Side-chain edits in a nanobody against a Corynebacterium HEPN domain protein

The nanobody covers a largely helical surface of the SAV-6107-like HEPN domain-containing protein from Corynebacterium, where hydrophobic side chains lie among acidic residues and arginines.

Target sequence: MGDVISATTRFERVGGKRAQFFSKAHILLEQAHTYRGEGDLLLALEMSYQSALRTAGAVVAGSDVAARKRKPKSAWDQLQLVGDEAAEWAAELSQFSTIRSRASSGLDITLSAADLDRFMARVALFLEEAQHGFSPSVDAA

Starting nanobody: QLQLVESGGGLVQAGGSMRLSCAASRNDDIVTIGWHRQAPGKQRELVAKIFIFDPTYADSVKGRFTISRDNTKNTVYLQMNSLKVEDTAVYYCAAQLVTRRNSYWGQGTQVTVSS

Predicted complex (target, then binder):
């Protein structure tokens, strides 16, 4: 007979959506690295993009924006409402959608491994900073 | 320790052309690189940037300015055509490393467009 610790489970469920989104973001980024190593650059790009979306979802889920009755439909627009650092990321990450669209179309650009690596590294930085709660920026001198 | 050095500025007549260059100490770590400008009494504004491979231009320069990046060198260029007096400003190169959110800035180069 297994007992579930109800009070602990409730607290985990309240914060659990944020943790679930971060867990999914990590898995997707790991999948991106696997596809990158296999030479499947467009699949790696897509997994990296999906990781960024889950990261944004985690940030929103842990914020006051999640409780709003009326909020934007777009993940990046929701992210913009969280705070100054999140808004800076949202502005940059809106360009991820453009990168993804242009690379996937194949019409005017061929995605290089170097460009994919830059995209993946930037998503990794977003995920890392989001997990630490977007500390105020302190300039390195 | 990223260093950015702008060059190519100077005096040019309206309607003329000019090419700015920015040499960066590192290329493999840069996710975004581009140009901002600041005219006297005004706030610094984005002119053009390349995010990964994708260029973005301010509306005021679209169709006249072209940004390009030499993938074999640590250099980015801004080709400025059909220059206007309103383009007069100090032009700054700016870059972001893949590992940091903060931007690194060059010291700037003056562009003066005379009528």

All structures here are computer models, and the effects on binding are predicted from them rather than measured. Each variant is built on the current lead, the best design so far, and compared with it. Residues are numbered sequentially along each chain, not by an antibody scheme.

1. K49V and R100L remove two positive charges from the starting nanobody. Lys49 in CDR2 grazes target Gln95, and the backbone of Arg100 in CDR3 hydrogen-bonds to target Arg122. The model suggests that the pair greatly loosens binding. No reliable binding position emerges, so neither edit can be singled out.

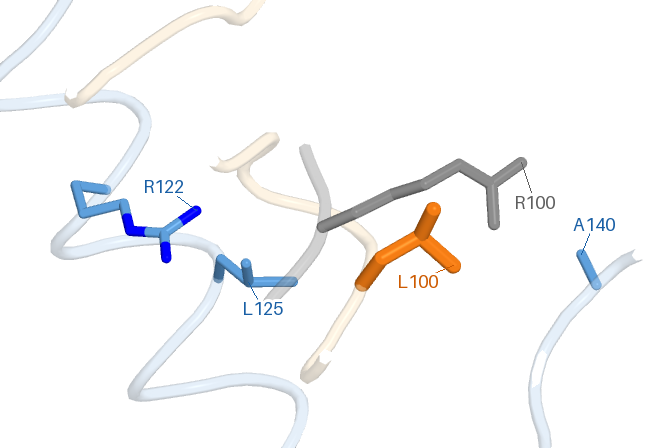
R100L, laid onto the earlier pose near target Arg122, Leu125 and Ala140, with the old side chain gray, the new one orange and target residues blue. Dashes in these pictures mark polar contacts in a single prediction; the text goes by what most predictions agree on, which may be fewer bonds.

2. I30P changes a CDR1 residue whose backbone hydrogen-bonds to target Arg118. Compared with the current lead, it is predicted to reduce affinity sharply. The modeled complex is too uncertain to show contacts, but proline restricts the backbone and lacks an amide hydrogen, so it may distort this loop.

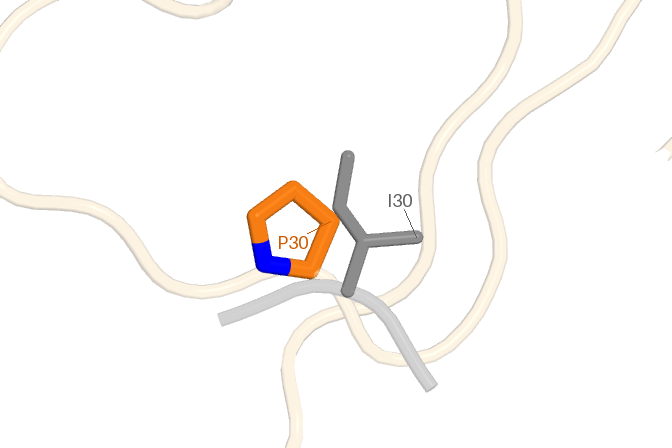
I30P, with no target residue near enough to be drawn.

3. F53V and T99K edit two loops. Phe53 in CDR2 lies against target Ile99, Arg102, Ile109 and Asp115, while Thr99 in CDR3 brushes target Arg122 and Leu125. The predicted verdict is an impaired binder. Val53 only skims target Leu111 and Asp115, Lys99 hardly reaches target Leu125, and neighboring CDR2 contacts rearrange. Lost packing or a new positive charge near target Arg122 could be responsible.

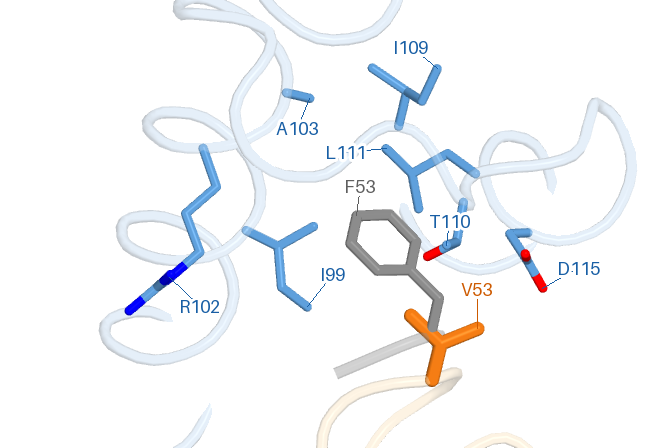
F53V, with target residues including Ile99, Arg102, Ile109 and Asp115.

4. D54I replaces a CDR2 aspartate that forms a salt bridge with target Arg102, and S103Y replaces a CDR3 serine with no lasting contact. The modeled complex suggests that they tighten binding, and both enter the current lead. Ile54 rests on target Gln95, Phe96 and Ile99, and binder Ile52 and Phe53 also reach Phe96, though some other CDR2 contacts lapse. Tyr103 finds no consistent partner. Covering this hydrophobic patch plausibly outweighs the salt bridge, but neither edit is tested alone.

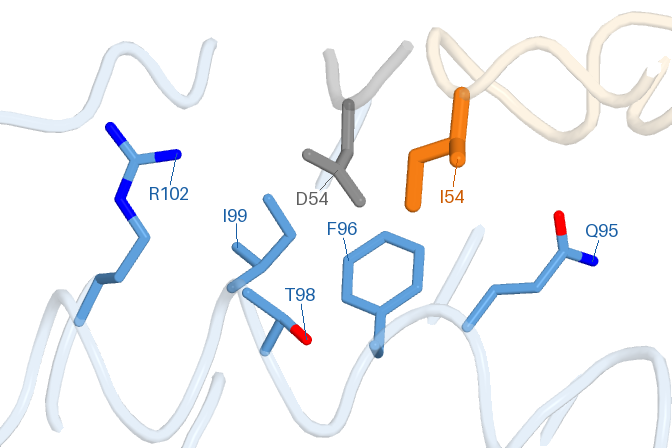
D54I, with target Gln95, Phe96, Thr98, Ile99 and Arg102.

5. F51P and F53W alter both CDR2 phenylalanines. Phe51 sits against target Glu92, Gln95 and Phe96, and Phe53 now meets target Phe96, Ile99, Leu111 and Asp115. The variant is predicted to lose much of the current lead's affinity. It cannot be placed on the target with confidence. Proline may bend the loop while removing a well-seated ring, or tryptophan may crowd its site.

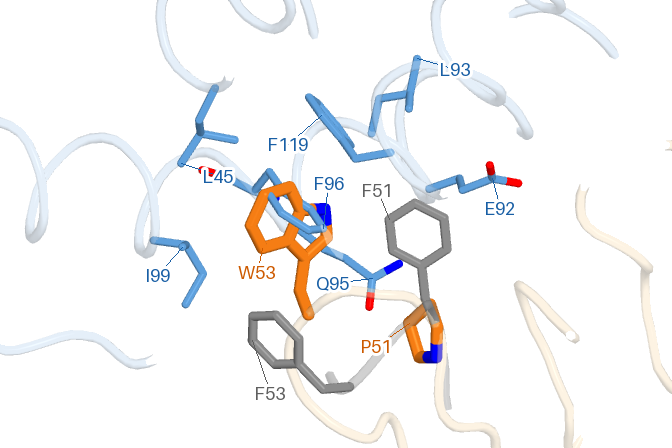
F51P and F53W, laid onto the earlier pose near target Glu92, Gln95, Phe96 and Ile99.

6. I52K and F53L edit adjacent CDR2 residues. Both touch target Phe96 and Asp115, and Ile52 also contacts target Arg118 and Phe119. The computed verdict is a severely impaired binder, with no dependable pose. A lysine among aromatic rings and beside an arginine is probably costly, although the leucine may contribute.

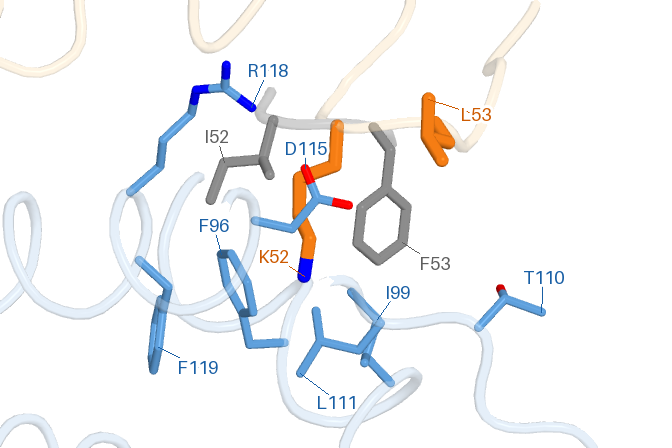
I52K and F53L, with target residues including Phe96, Asp115, Arg118 and Phe119.

7. F51I removes the ring that lies on target Glu92, Gln95 and Phe96, while Q96I replaces a CDR3 glutamine hydrogen-bonded to target Arg122. The modeled complex suggests much looser binding than the current lead's. Ile51 keeps only target Phe96, and Ile96 scarcely meets Arg122. Hydrogen bonds from binder Ile30 to target Arg118 and from binder Thr56 to target Gln95 also disappear. Reduced packing and lost polar contacts may both matter.

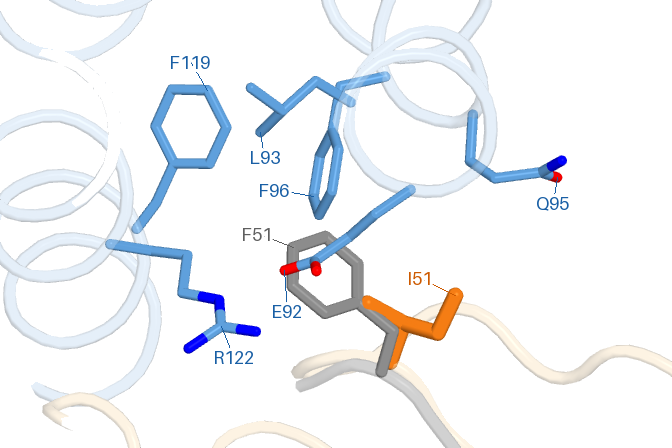
F51I, with target residues including Glu92, Gln95 and Phe96.

8. T99F and N102V make CDR3 more hydrophobic. Thr99 lightly touches target Leu125, as Asn102 does target Val138 and Ala140. The pair is predicted to reduce affinity greatly. Phe99 contacts target Arg102 and Ala103, well away from Leu125, and Val102 holds no regular contact. Binder Val98 loses its backbone bond to target Arg122, and binder Arg101 its packing against target Glu85, which suggests a shifted, less favorable pose.

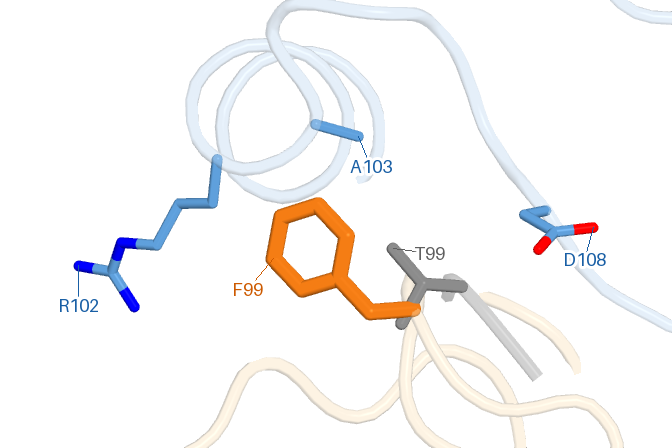
T99F, with the old binder laid onto the new pose near target Arg102, Ala103 and Asp108.

9. T99I and Y103V change the CDR3 threonine at the edge of target Leu125 and a tyrosine with no persistent partner. The predicted verdict is a badly impaired binder. Binder Ile99 still only brushes Leu125, and Val103 remains unengaged, so the contacts do not explain the result.

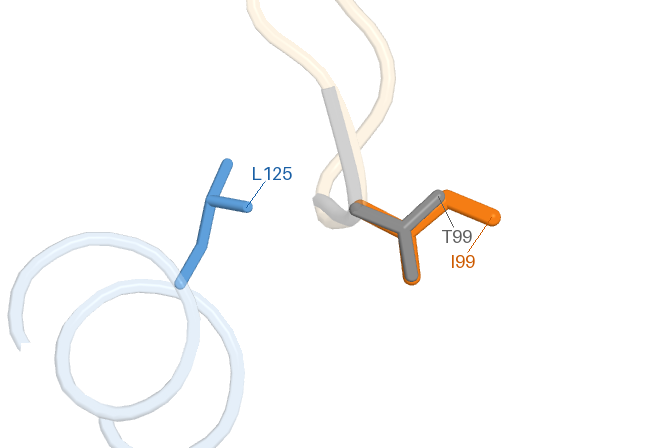
T99I, with target Leu125.

10. F51K, on its own, replaces the ring resting on target Glu92, Gln95 and Phe96 with a positive side chain. The model suggests that this loosens binding drastically, and it settles on no trustworthy pose. Any attraction to Glu92 apparently cannot make up for a broad nonpolar surface against Phe96.

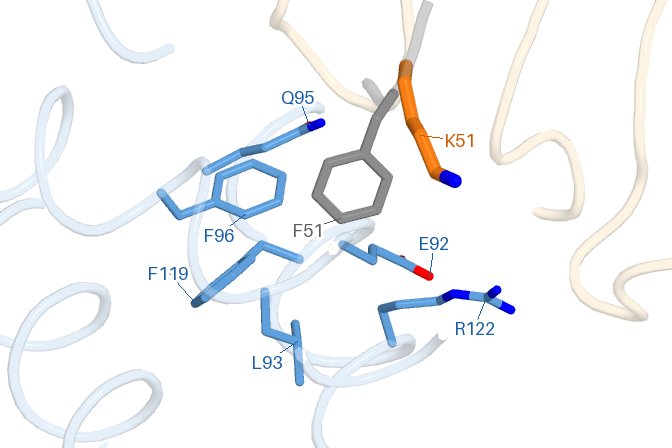
F51K, with target residues including Glu92, Gln95, Phe96 and Phe119.

11. F51R puts arginine in place of the same ring, and I54D restores aspartate where isoleucine covers target Gln95, Phe96 and Ile99. Affinity is predicted to fall far below the current lead's. The pose is too uncertain to read, but both edits put charge where nonpolar residues met Phe96, and stripping water from charged groups is a likely cost.

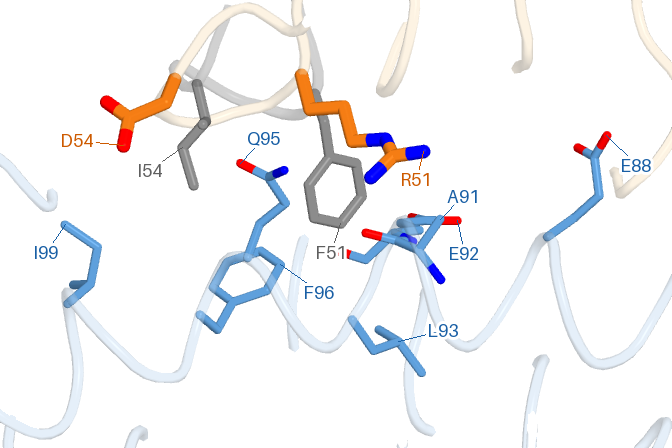
F51R and I54D, with target residues including Glu92, Gln95, Phe96 and Ile99.

12. D28S changes a CDR1 aspartate whose backbone hydrogen-bonds to target Arg118. The computed verdict is an improved binder, and Ser28 joins the current lead. Serine makes the same backbone bond, so the gain belongs to this edit but has no evident source in the contacts. A small neutral side chain may suit the loop's shape better.

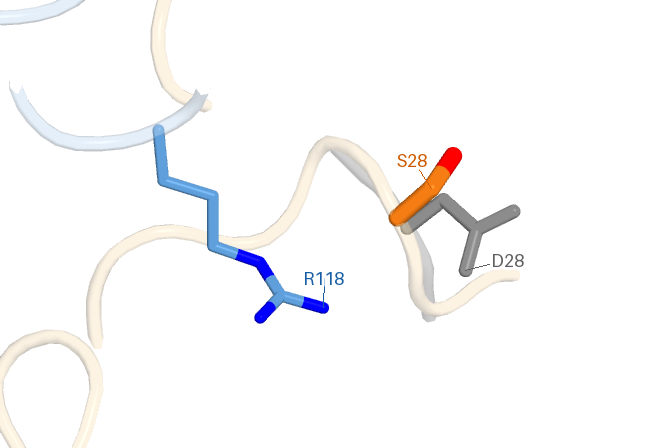
D28S, with target Arg118.

13. F53T and R100S install small polar residues. Phe53 contacts target Phe96, Ile99, Leu111 and Asp115, and Arg100 bonds through its backbone to target Arg122. The modeled complex suggests tighter binding, and both edits are carried forward. Thr53 packs only against Asp115, while Ser100 retains the backbone bond. Binder Trp105 takes over from binder Asn102 against target Asp139 and hydrogen-bonds to it. Removing a positive charge near Arg122 may help, though the two effects cannot be separated.

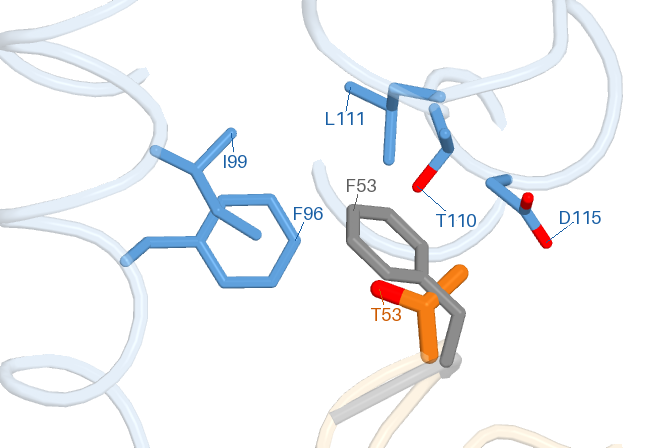
F53T, with target Phe96, Ile99, Thr110, Leu111 and Asp115.

14. S28G and Y104P change the serine whose backbone bonds to target Arg118 and a CDR3 tyrosine lying on target Ala140. They are predicted to reduce affinity steeply. Gly28 only grazes Arg118, and Pro104 has no stable contact. Binder Asn27, Arg101 and Asn102 lose hydrogen bonds to target Arg118, Ser135 and Val138, respectively. Glycine's flexibility and proline's rigidity could each unsettle a loop.

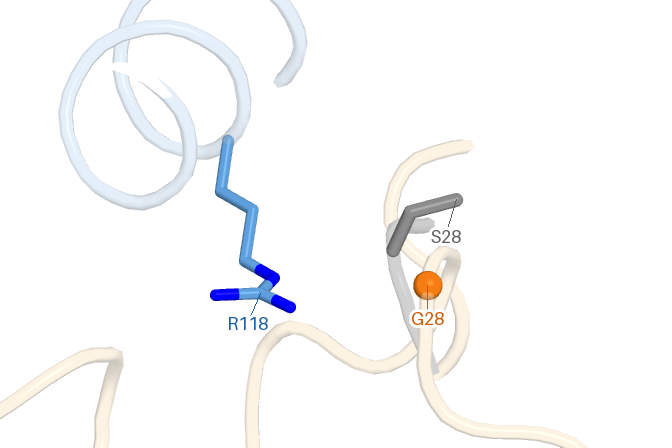
S28G, with target Arg118.

15. R101L and Y103I both fall in CDR3. Arg101 lies against target Glu85, Trp89 and Ser137, forms a salt bridge with Glu88 and bonds to the backbone of Ser135. Binder Tyr103 now pairs backbone to backbone with target Val138 and Ala140. The predicted verdict is a heavily impaired binder. Leu101 keeps only Trp89, Ile103 disengages, and binder Asn102, Tyr104 and Trp105 lose contacts with the target's tail. Leucine cannot reproduce arginine's polar bonds, which is probably part of the reason.

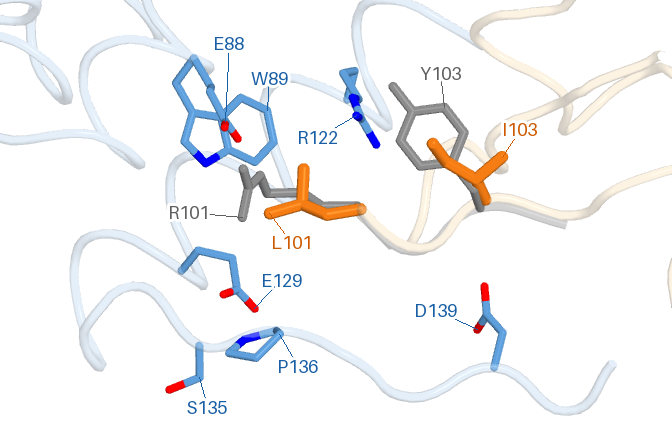
R101L and Y103I, with target residues including Glu88, Trp89, Ser135 and Asp139.

16. T99S removes a methyl group from the CDR3 threonine that skims target Leu125. The modeled complex suggests that binding is essentially unchanged, and the current lead stays. Ser99 makes the same faint contact, so the methyl seems to add little.

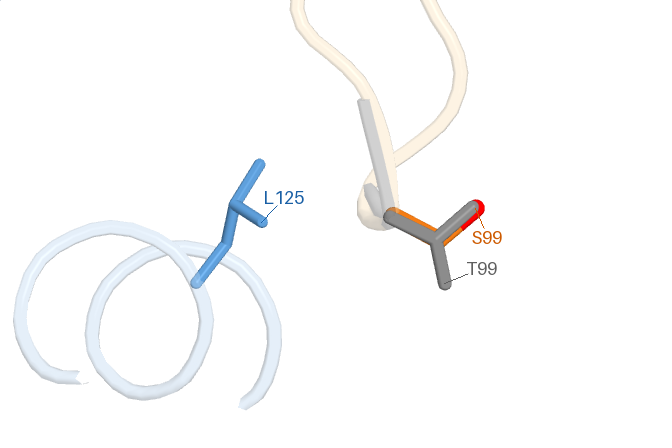
T99S, with target Leu125.

The best design overall is variant 13, carrying D28S, F53T, D54I, R100S and S103Y. Its interface is modeled with confidence, and it is predicted to bind far better than the starting nanobody.

Final sequence: QLQLVESGGGLVQAGGSMRLSCAASRNSDIVTIGWHRQAPGKQRELVAKIFITIPTYADSVKGRFTISRDNTKNTVYLQMNSLKVEDTAVYYCAAQLVTSRNYYWGQGTQVTVSS

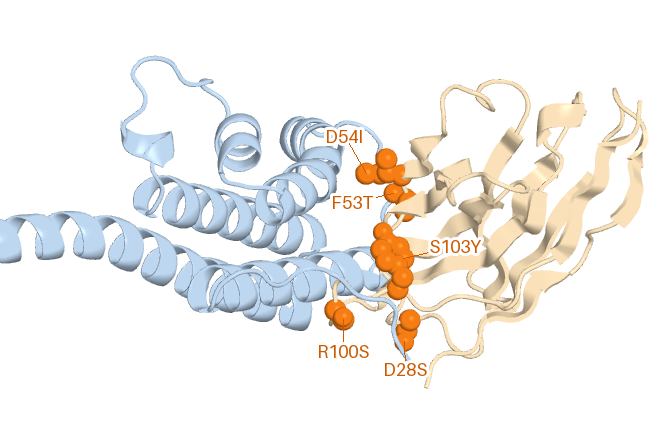
The final complex, with the target pale blue, the binder pale orange and side chains that differ from the start as orange spheres.

Against this target, the predictions favor a nonpolar CDR2 surface around target Phe96, formed by binder Phe51, Ile52 and Ile54. Every variant that introduces charge at these positions or replaces Phe51 fares much worse. Position 53 need not be aromatic, as threonine against target Asp115 serves well, at least alongside Ser100.

Target Arg118 and Arg122 are held largely by the binder's backbone, at positions 27, 28 and 30 and at 97 and 100, respectively. The models favor serine at 28 and 100, and a small hydroxyl-bearing residue at binder position 99. They also favor keeping binder Arg101, whose long, charged side chain links target Glu88 and Trp89 to the tail, while binder residues 102 to 105 run along target Val138 to Ala140. The predictions argue against new prolines in the contact loops and against swapping polar CDR3 residues at 96 and 99 to 102 for hydrophobic ones, although most of that evidence comes from paired edits.